# Reshaping a minibinder against 3-dehydroquinate dehydratase

The target is 3-dehydroquinate dehydratase, an enzyme of the shikimate pathway. The site of interest combines a β-strand with a neighboring helix, and the binder is a 73-residue miniprotein.

Target sequence: MMRAAVLHGPNLNRLGKRRPDKYGHATLADIERDIDDTAARIGVAVQHFQSNHEGSLIDWLHERQDALDLIVVNPAGLTPYGYSLLDALNDTGLPFAVVHISPFAAVDGRTREDIFAASATVYASGMGWRGYAHALEALTAKVTRTPAPGSDGLRERPQALDDTLT

Starting binder: MSKEEIIDKLDKAIRKHLSKGNFLNKESLKEGKEEEGDGVKIKVLKDRIEISLDEFYYEIIIKRDEEEKKKLN

Folding the sequences together gives this model.
Amino acid sequence: MMRAAVLHGPNLNRLGKRRPDKYGHATLADIERDIDDTAARIGVAVQHFQSNHEGSLIDWLHERQDALDLIVVNPAGLTPYGYSLLDALNDTGLPFAVVHISPFAAVDGRTREDIFAASATVYASGMGWRGYAHALEALTAKVTRTPAPGSDGLRERPQALDDTLT
Amino acid sequence: MSKEEIIDKLDKAIRKHLSKGNFLNKESLKEGKEEEGDGVKIKVLKDRIEISLDEFYYEIIIKRDEEEKKKLN
Repeated sequence: MMRAAVLHGPNLNRLGKRRPDKYGHATLADIERDIDDTAARIGVAVQHFQSNHEGSLIDWLHERQDALDLIVVNPAGLTPYGYSLLDALNDTGLPFAVVHISPFAAVDGRTREDIFAASATVYASGMGWRGYAHALEALTAKVTRTPAPGSDGLRERPQALDDTLT
Repeated sequence: MSKEEIIDKLDKAIRKHLSKGNFLNKESLKEGKEEEGDGVKIKVLKDRIEISLDEFYYEIIIKRDEEEKKKLN
């Protein structure tokens, strides 16, 4: 079973409590349930962690990275300058996905660089909080053999086939 | 259809495409391959796979590893 961490950056614990006209009504707990539902369906074990402190996200990774296979991160406000978290992510050697729930990536709202995007295996933006589940499933499928869809129809991307096309 | 209903429909379409793994099977890894259905586009480029929507700003970008890049050219 693949083991994933989902890291939620600063202020994401406030979702659904303010600014629902901008971020909708979904709370972090609602979002975590959607991620967990997807994880259960695809056979991935998930641990969630949210912090407003960059160092706490780093320390959490340091404590747990040996028990992880992949990471999904929403850096939130750290996106243009969280180099310490980015270094920690890269130092794990684990593939990670970056998710943005803000319309900040919309045409007229993008004023800041995303320093995480170039290092990420998967980048997801534009569908709000639903992007977490999208990113988790895409990253999991990319990293591993795709789980059988529940039929014994052939699919088949065993890990060995990624090394050799057949 | 309300905006939320449209977003939910598109979300379900994206999740359907992701769950099938269409973008990872051998035929979908060929550079230049494009698929479109239910308002969802999948494009295979040299260095990445892009999943996007027709009428919304949305993107999932999935990097291709070195073995995948070699097999395209």

In the starting model, the binder's fourth strand pairs with target strand V122–S125. Its first helix lies against target R130, H134 and E137, and its second reaches target A141 and K142.

All structures and binding effects here come from computation rather than measurement. Each mutant is built on the current lead and replaces it only if predicted to bind better.

## 1. K20V

Should K20V be avoided?

Result: Yes, predicted binding drops sharply.

Binder K20, on the first helix, has no stable contact with the target, yet with valine the binder cannot be placed reliably. The contacts do not explain this, though valine's low helix propensity may matter.

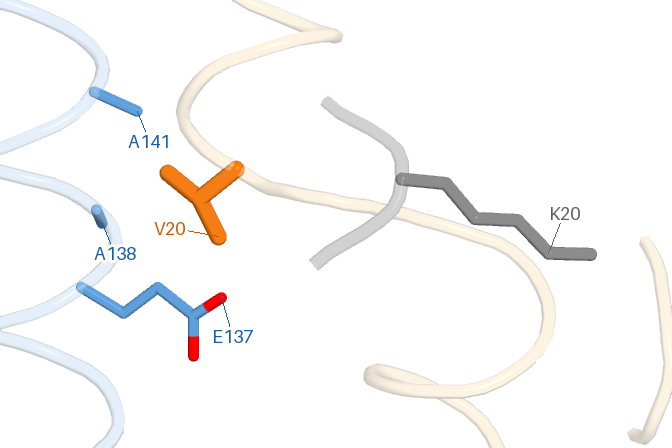
K20V overlaid on the earlier pose, with the old side chain gray, the new one orange, and target E137, A138 and A141 blue. Each close-up shows one of several predicted models, with close polar atoms joined by dashes; the text follows the consensus of the predictions, so the two can differ.

## 2. E4Q+E27L+Y57G

What's the likely effect of E4Q+E27L+Y57G?

Result: A predicted gain in binding. This mutant becomes the current lead.

Neither binder glutamate held a steady contact. Now Q4 grazes target R130, while L27, on the second helix, rests against target K142. Loop position 57 loses its ring and still only skims target S125 and G126. Elsewhere, binder F23 gains contact with target A141, and binder I14 leaves target M127. Better nonpolar packing by the second helix may help, but no single substitution can be credited.

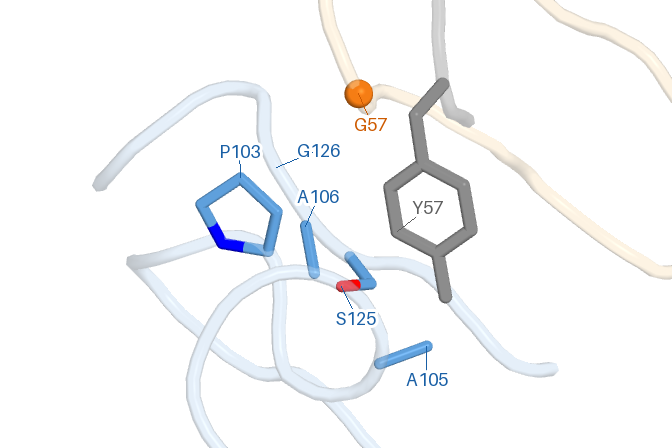
Y57G beside target P103, A105, A106, S125 and G126.

## 3. I60L

Is the I60L mutant likely to gain or lose affinity?

Result: It is predicted to gain affinity, and becomes the current lead.

On the binder's pairing strand, I60 touched target V122, A124 and H134, whereas leucine keeps only A124. A backbone hydrogen bond also forms between binder S19 and target E137. Leucine branches farther from the backbone, so it may fit more comfortably despite touching less.

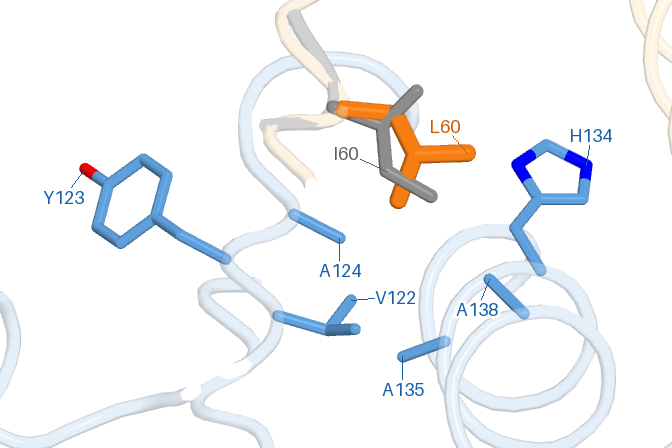
I60L among target V122, A124, H134 and A138, with the old binder overlaid on the new pose.

## 4. K20V

What would you expect if K20V were applied to this lead?

Result: Expect weaker binding.

Neither residue engages the target steadily, but three binder neighbors let go: S19 of target E137, F23 of target A138, and D65 of target K142. Valine fares badly in both backgrounds, suggesting an indirect effect on the binder's shape.

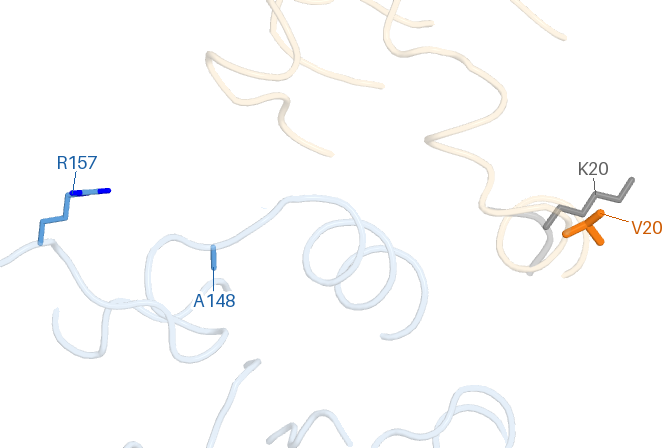
K20V with target A148 and R157.

## 5. D11T

In short, what is the expected effect of D11T?

Result: It is expected to diminish binding greatly.

Binder D11 lies against target R130, forms a salt bridge with it, and hydrogen-bonds to target H134. With threonine, no dependable binding arrangement emerges. Losing the negative charge is a plausible cause, perhaps compounded by placing a β-branched residue in a helix.

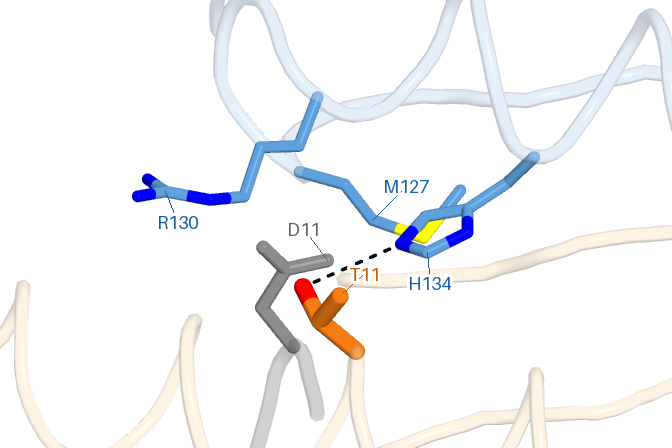
D11T with target M127, R130 and H134.

## 6. D11S

Should D11S be avoided?

Result: Yes, modelled binding falls steeply.

Serine still touches target R130 and hydrogen-bonds to target H134, but cannot form the salt bridge. The binder shifts, and its I7 loses contact with R130. Together with the threonine result, this suggests that a hydroxyl cannot stand in for the carboxylate.

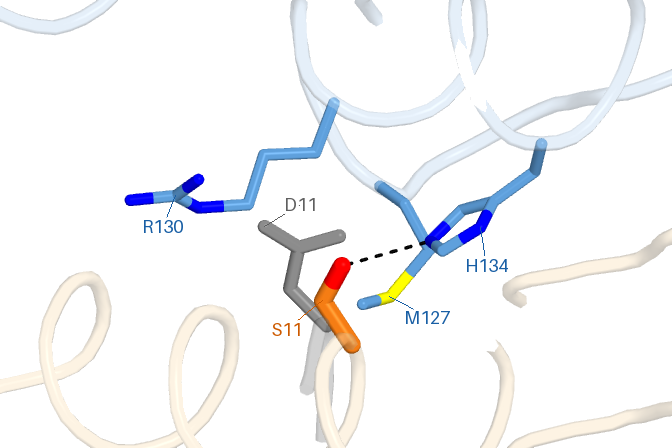
D11S near target M127, R130 and H134, with the old binder overlaid on the new pose.

## 7. L24H

What's the likely effect of L24H?

Result: No real change is predicted, so the current lead keeps leucine.

Binder L24 sits against target A141, K142 and R145. Histidine retains A141 and R145 and adds a hydrogen bond to target T144. The polar contact may offset the lost packing, although other contacts also come and go.

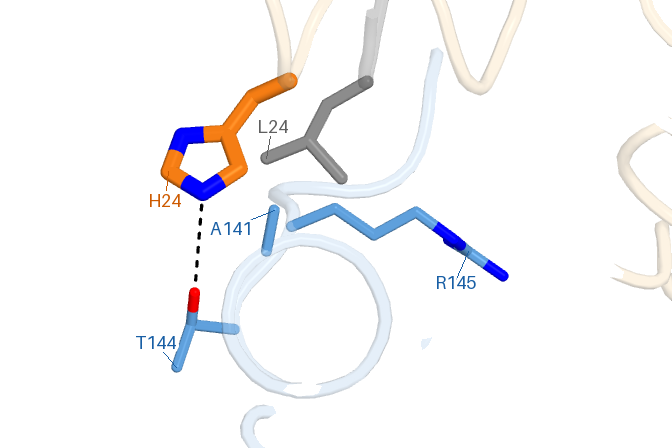
L24H near target A141, T144 and R145, with the old binder overlaid on the new pose.

## 8. L18I+K26F+E59T

Is L18I+K26F+E59T likely to gain or lose affinity?

Result: A large loss of affinity is predicted.

The substituted binder positions behave much as before: 18 touches target H134 and E137, 26 has no lasting partner, and 59 keeps its backbone bond to target S125. Yet the binder moves, and its S19 and K63 lose hydrogen bonds to target E137 and A117, respectively. The contacts do not identify which substitution is responsible.

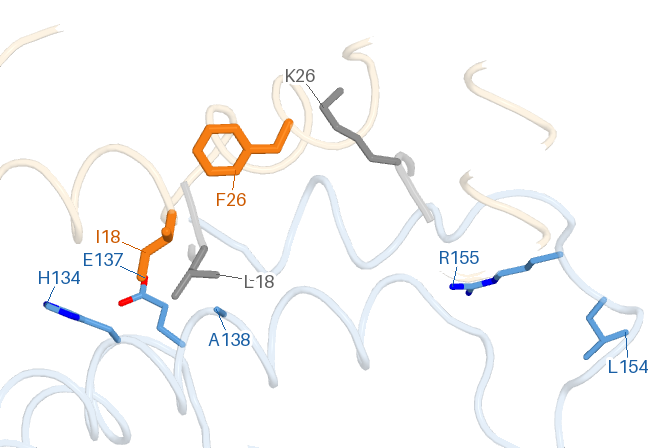
L18I and K26F with target H134, E137, A138, L154 and R155.

## 9. L60W

What would you expect from L60W?

Result: Expect much weaker binding.

Binder L60 rests on target A124, near where the target's strand and helix meet. Tryptophan leaves the complex without a convincing predicted structure. Its double ring is probably too large for a space that accepts leucine or isoleucine.

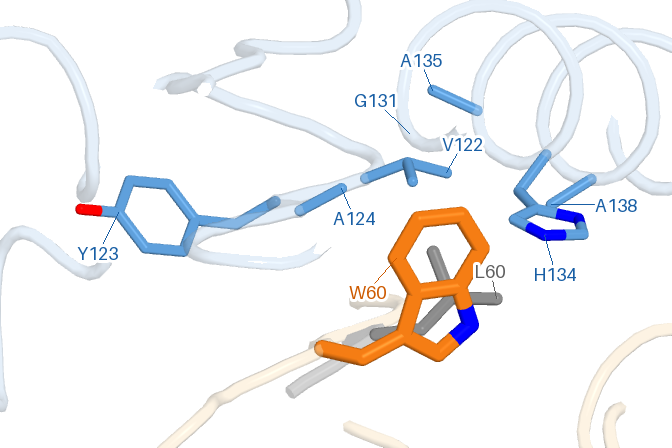
L60W among target V122, A124, G131, H134, A135 and A138.

## 10. L27F

Briefly, what is the expected effect of L27F?

Result: It is expected to diminish binding.

In the current lead, L27 only brushes target K142. Phenylalanine loses even that, and binder K63 gives up its hydrogen bond to the backbone of target A117. The rigid ring may suit this edge of the interface less well than leucine.

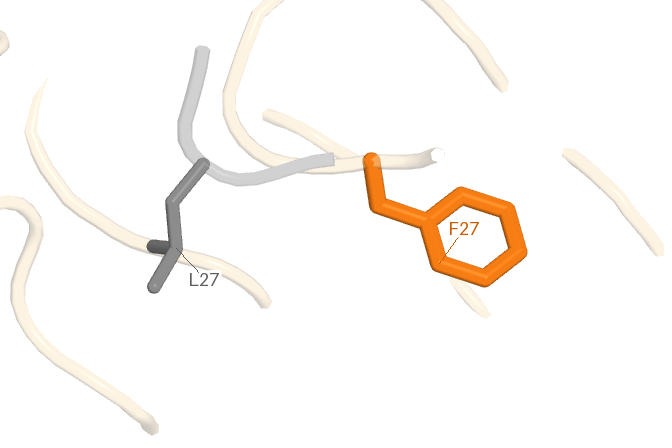
L27F, with the old binder overlaid on the new pose and no target residue close enough to draw.

## 11. H17A

Should H17A be avoided?

Result: Yes, predicted binding drops.

Neither histidine nor alanine at this position on the binder's first helix contacts the target consistently, but the pose changes. Direct contacts offer no explanation; histidine may help support the binder's own structure.

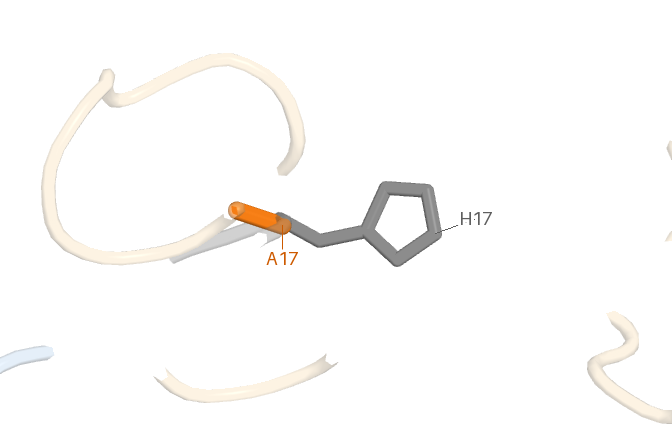
H17A, with the old binder overlaid on the new pose and no target residue within drawing range.

## 12. Y58M

What's the likely effect of Y58M?

Result: A large predicted loss in binding.

Binder Y58 nestles against target G126, M127 and H134 and hydrogen-bonds to that histidine. Methionine keeps only G126. As the pose shifts, binder L53 leaves target M127 and binder R15 loses its salt bridge to target D34. Tyrosine's broad ring and polar tip appear to do a job that a flexible, nonpolar chain cannot.

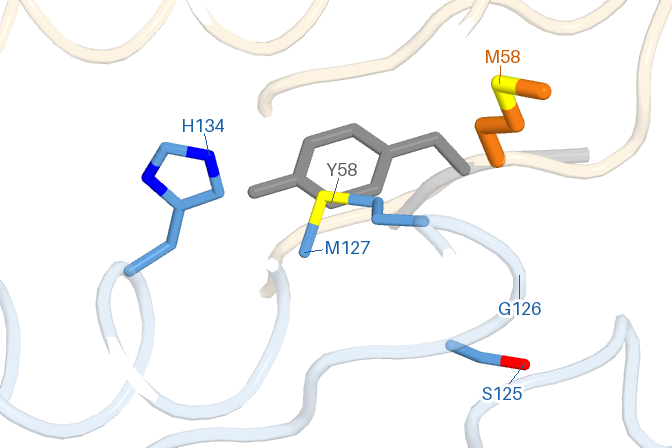
Y58M with target S125, G126, M127 and H134.

## 13. R15K+E35S+D65G

Is R15K+E35S+D65G likely to gain or lose affinity?

Result: It is predicted to lose affinity.

Binder K15 lies against target H134 instead of pairing with target D34 as arginine did. Binder G65 cannot keep the salt bridge to target K142, and binder position 35 stays unengaged. The pose shifts, also breaking the bridge from binder D11 to target R130. Lysine's shorter reach may contribute, though its effect is not isolated.

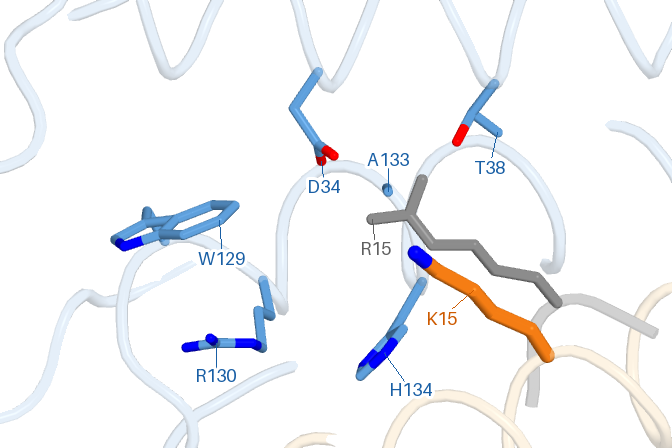
R15K with target D34, T38, R130 and H134.

## 14. F23I+K26Y+L60I

What would you expect from F23I+K26Y+L60I?

Result: Expect roughly unchanged binding. The current lead stays.

Binder I23 keeps target A141 but loses A138, binder Y26 finds no steady partner, and binder I60 again touches target V122, A124 and H134. In the shifted pose, binder K20 meets target A141 while binder L24 leaves it and target K142. Since leucine outperformed isoleucine on its own, the other substitutions may compensate, or that preference may depend on context.

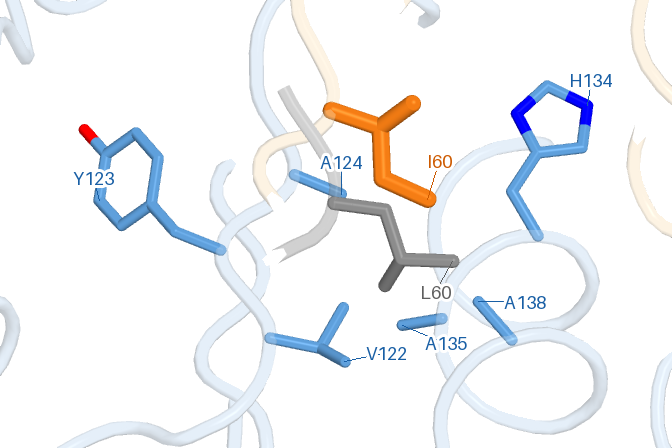
L60I among target V122, A124, H134 and A138.

## 15. R15E+L18R+K20Q

What is the expected effect of R15E+L18R+K20Q?

Result: It is expected to weaken binding severely.

The mutant has no trustworthy pose, so only the old contacts offer clues. R15E puts a negative charge where the binder paired with acidic target D34, and L18R replaces a nonpolar residue resting on target H134 and E137. Either could be disruptive, and K20Q cannot be cleared just because that lysine lacked a contact.

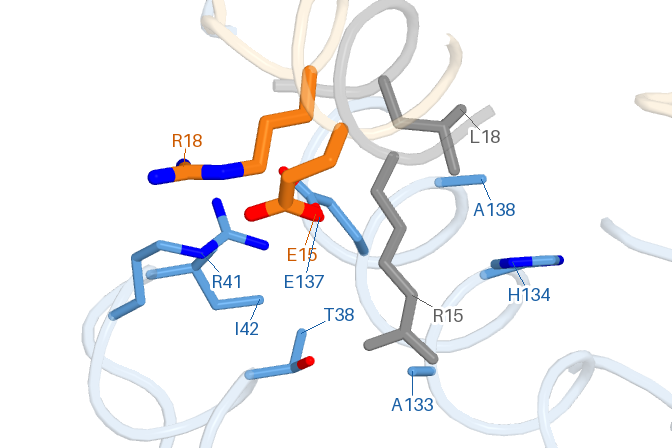
R15E and L18R overlaid on the earlier pose, near target T38, R41, H134 and E137.

## 16. E59G+L60I+I61W

Should E59G+L60I+I61W be avoided?

Result: Yes, computed binding is far weaker.

The binder strand keeps its backbone bonds to target Y123 and S125. Its I60 regains target V122 and H134, and its W61 covers S125 as well as Y123. However, the pose shifts at the first helix's expense: binder I7 and D8 lose target R130, and binder R15 leaves target D34 to sit near the like-charged R130. A looser or bulkier strand may displace that helix.

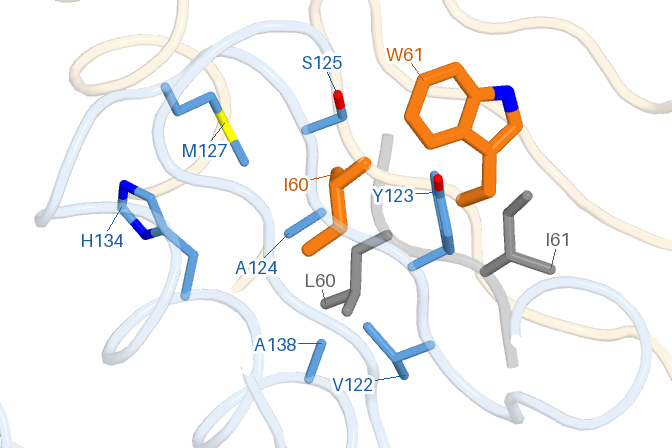
L60I and I61W with target V122, Y123, A124, S125 and H134.

## 17. D65S

What's the likely effect of D65S?

Result: Predicted binding stays about the same, and the substitution is not kept.

Serine in this binder loop trades a salt bridge with target K142 for a glancing touch. The bridge seems dispensable, perhaps because binder E68 also pairs with that lysine.

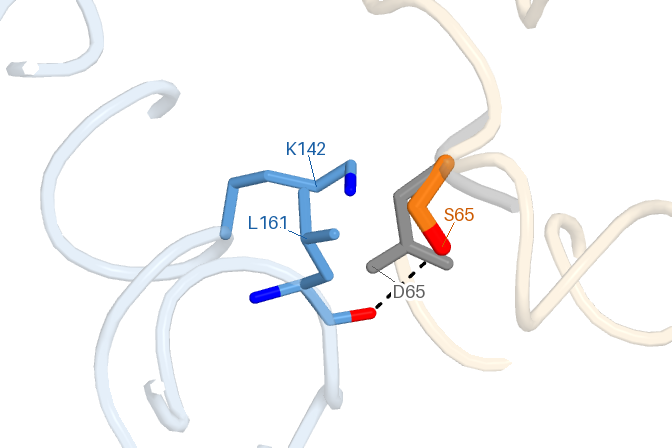
D65S near target K142 and L161, with the old binder overlaid on the new pose.

## 18. K3Y+K20V+F56Y

Is K3Y+K20V+F56Y likely to gain or lose affinity?

Result: It is predicted to lose a great deal.

Binder Y3 picks up faint contacts with target K22, I101 and G128, while binder positions 20 and 56 remain without steady partners. The binder moves, separating its R15 from target D34 and its L18 and S19 from target E137. K20V is a suspect, having hurt twice alone, but the other substitutions may contribute.

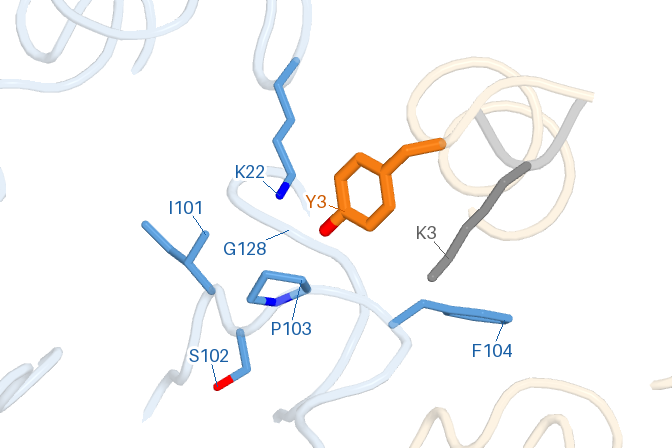
K3Y near target K22, I101, P103 and G128, with the old binder overlaid on the new pose.

## The final design

The best design is mutant 3, which carries E4Q+E27L+Y57G+I60L. It is predicted to bind far better than the starting binder, with a confidently modelled interface.

Final binder: MSKQEIIDKLDKAIRKHLSKGNFLNKLSLKEGKEEEGDGVKIKVLKDRIEISLDEFGYELIIKRDEEEKKKLN

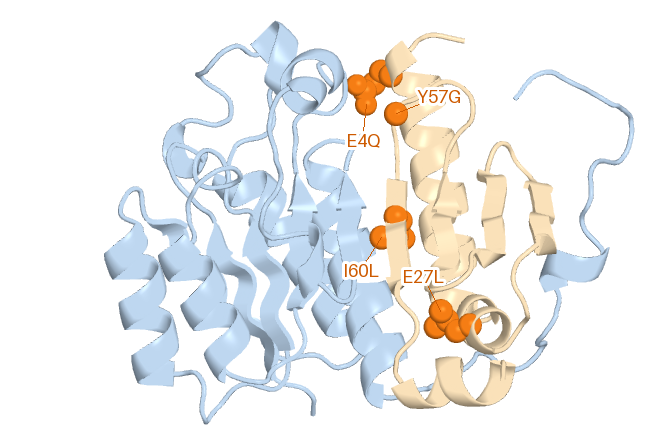
The final complex, with the target pale blue, the binder pale orange, and side chains that differ from the start as orange spheres.

## What this target wants

The predictions favor a binder strand whose positions 59, 61 and 63 pair through their backbones with target S125, Y123 and T121. Binder position 60 does best with a medium aliphatic side chain, leucine in the direct comparison, and nearby Y58 supplies a ring and a hydrogen bond against target M127 and H134.

On the binder's first helix, they favor complementary charges: aspartate at 11 for target R130 and, less certainly, arginine at 15 for target D34. Nonpolar I14 and L18 on that helix cover target H134. The binder's periphery is more forgiving, accepting histidine at 24 and serine at 65, although leucine beats phenylalanine at 27.

The predictions argue against serine or threonine at binder position 11, methionine at 58 and tryptophan at 60. They also disfavor valine at 20 and alanine at 17, so a residue without a steady target contact is not necessarily free to change.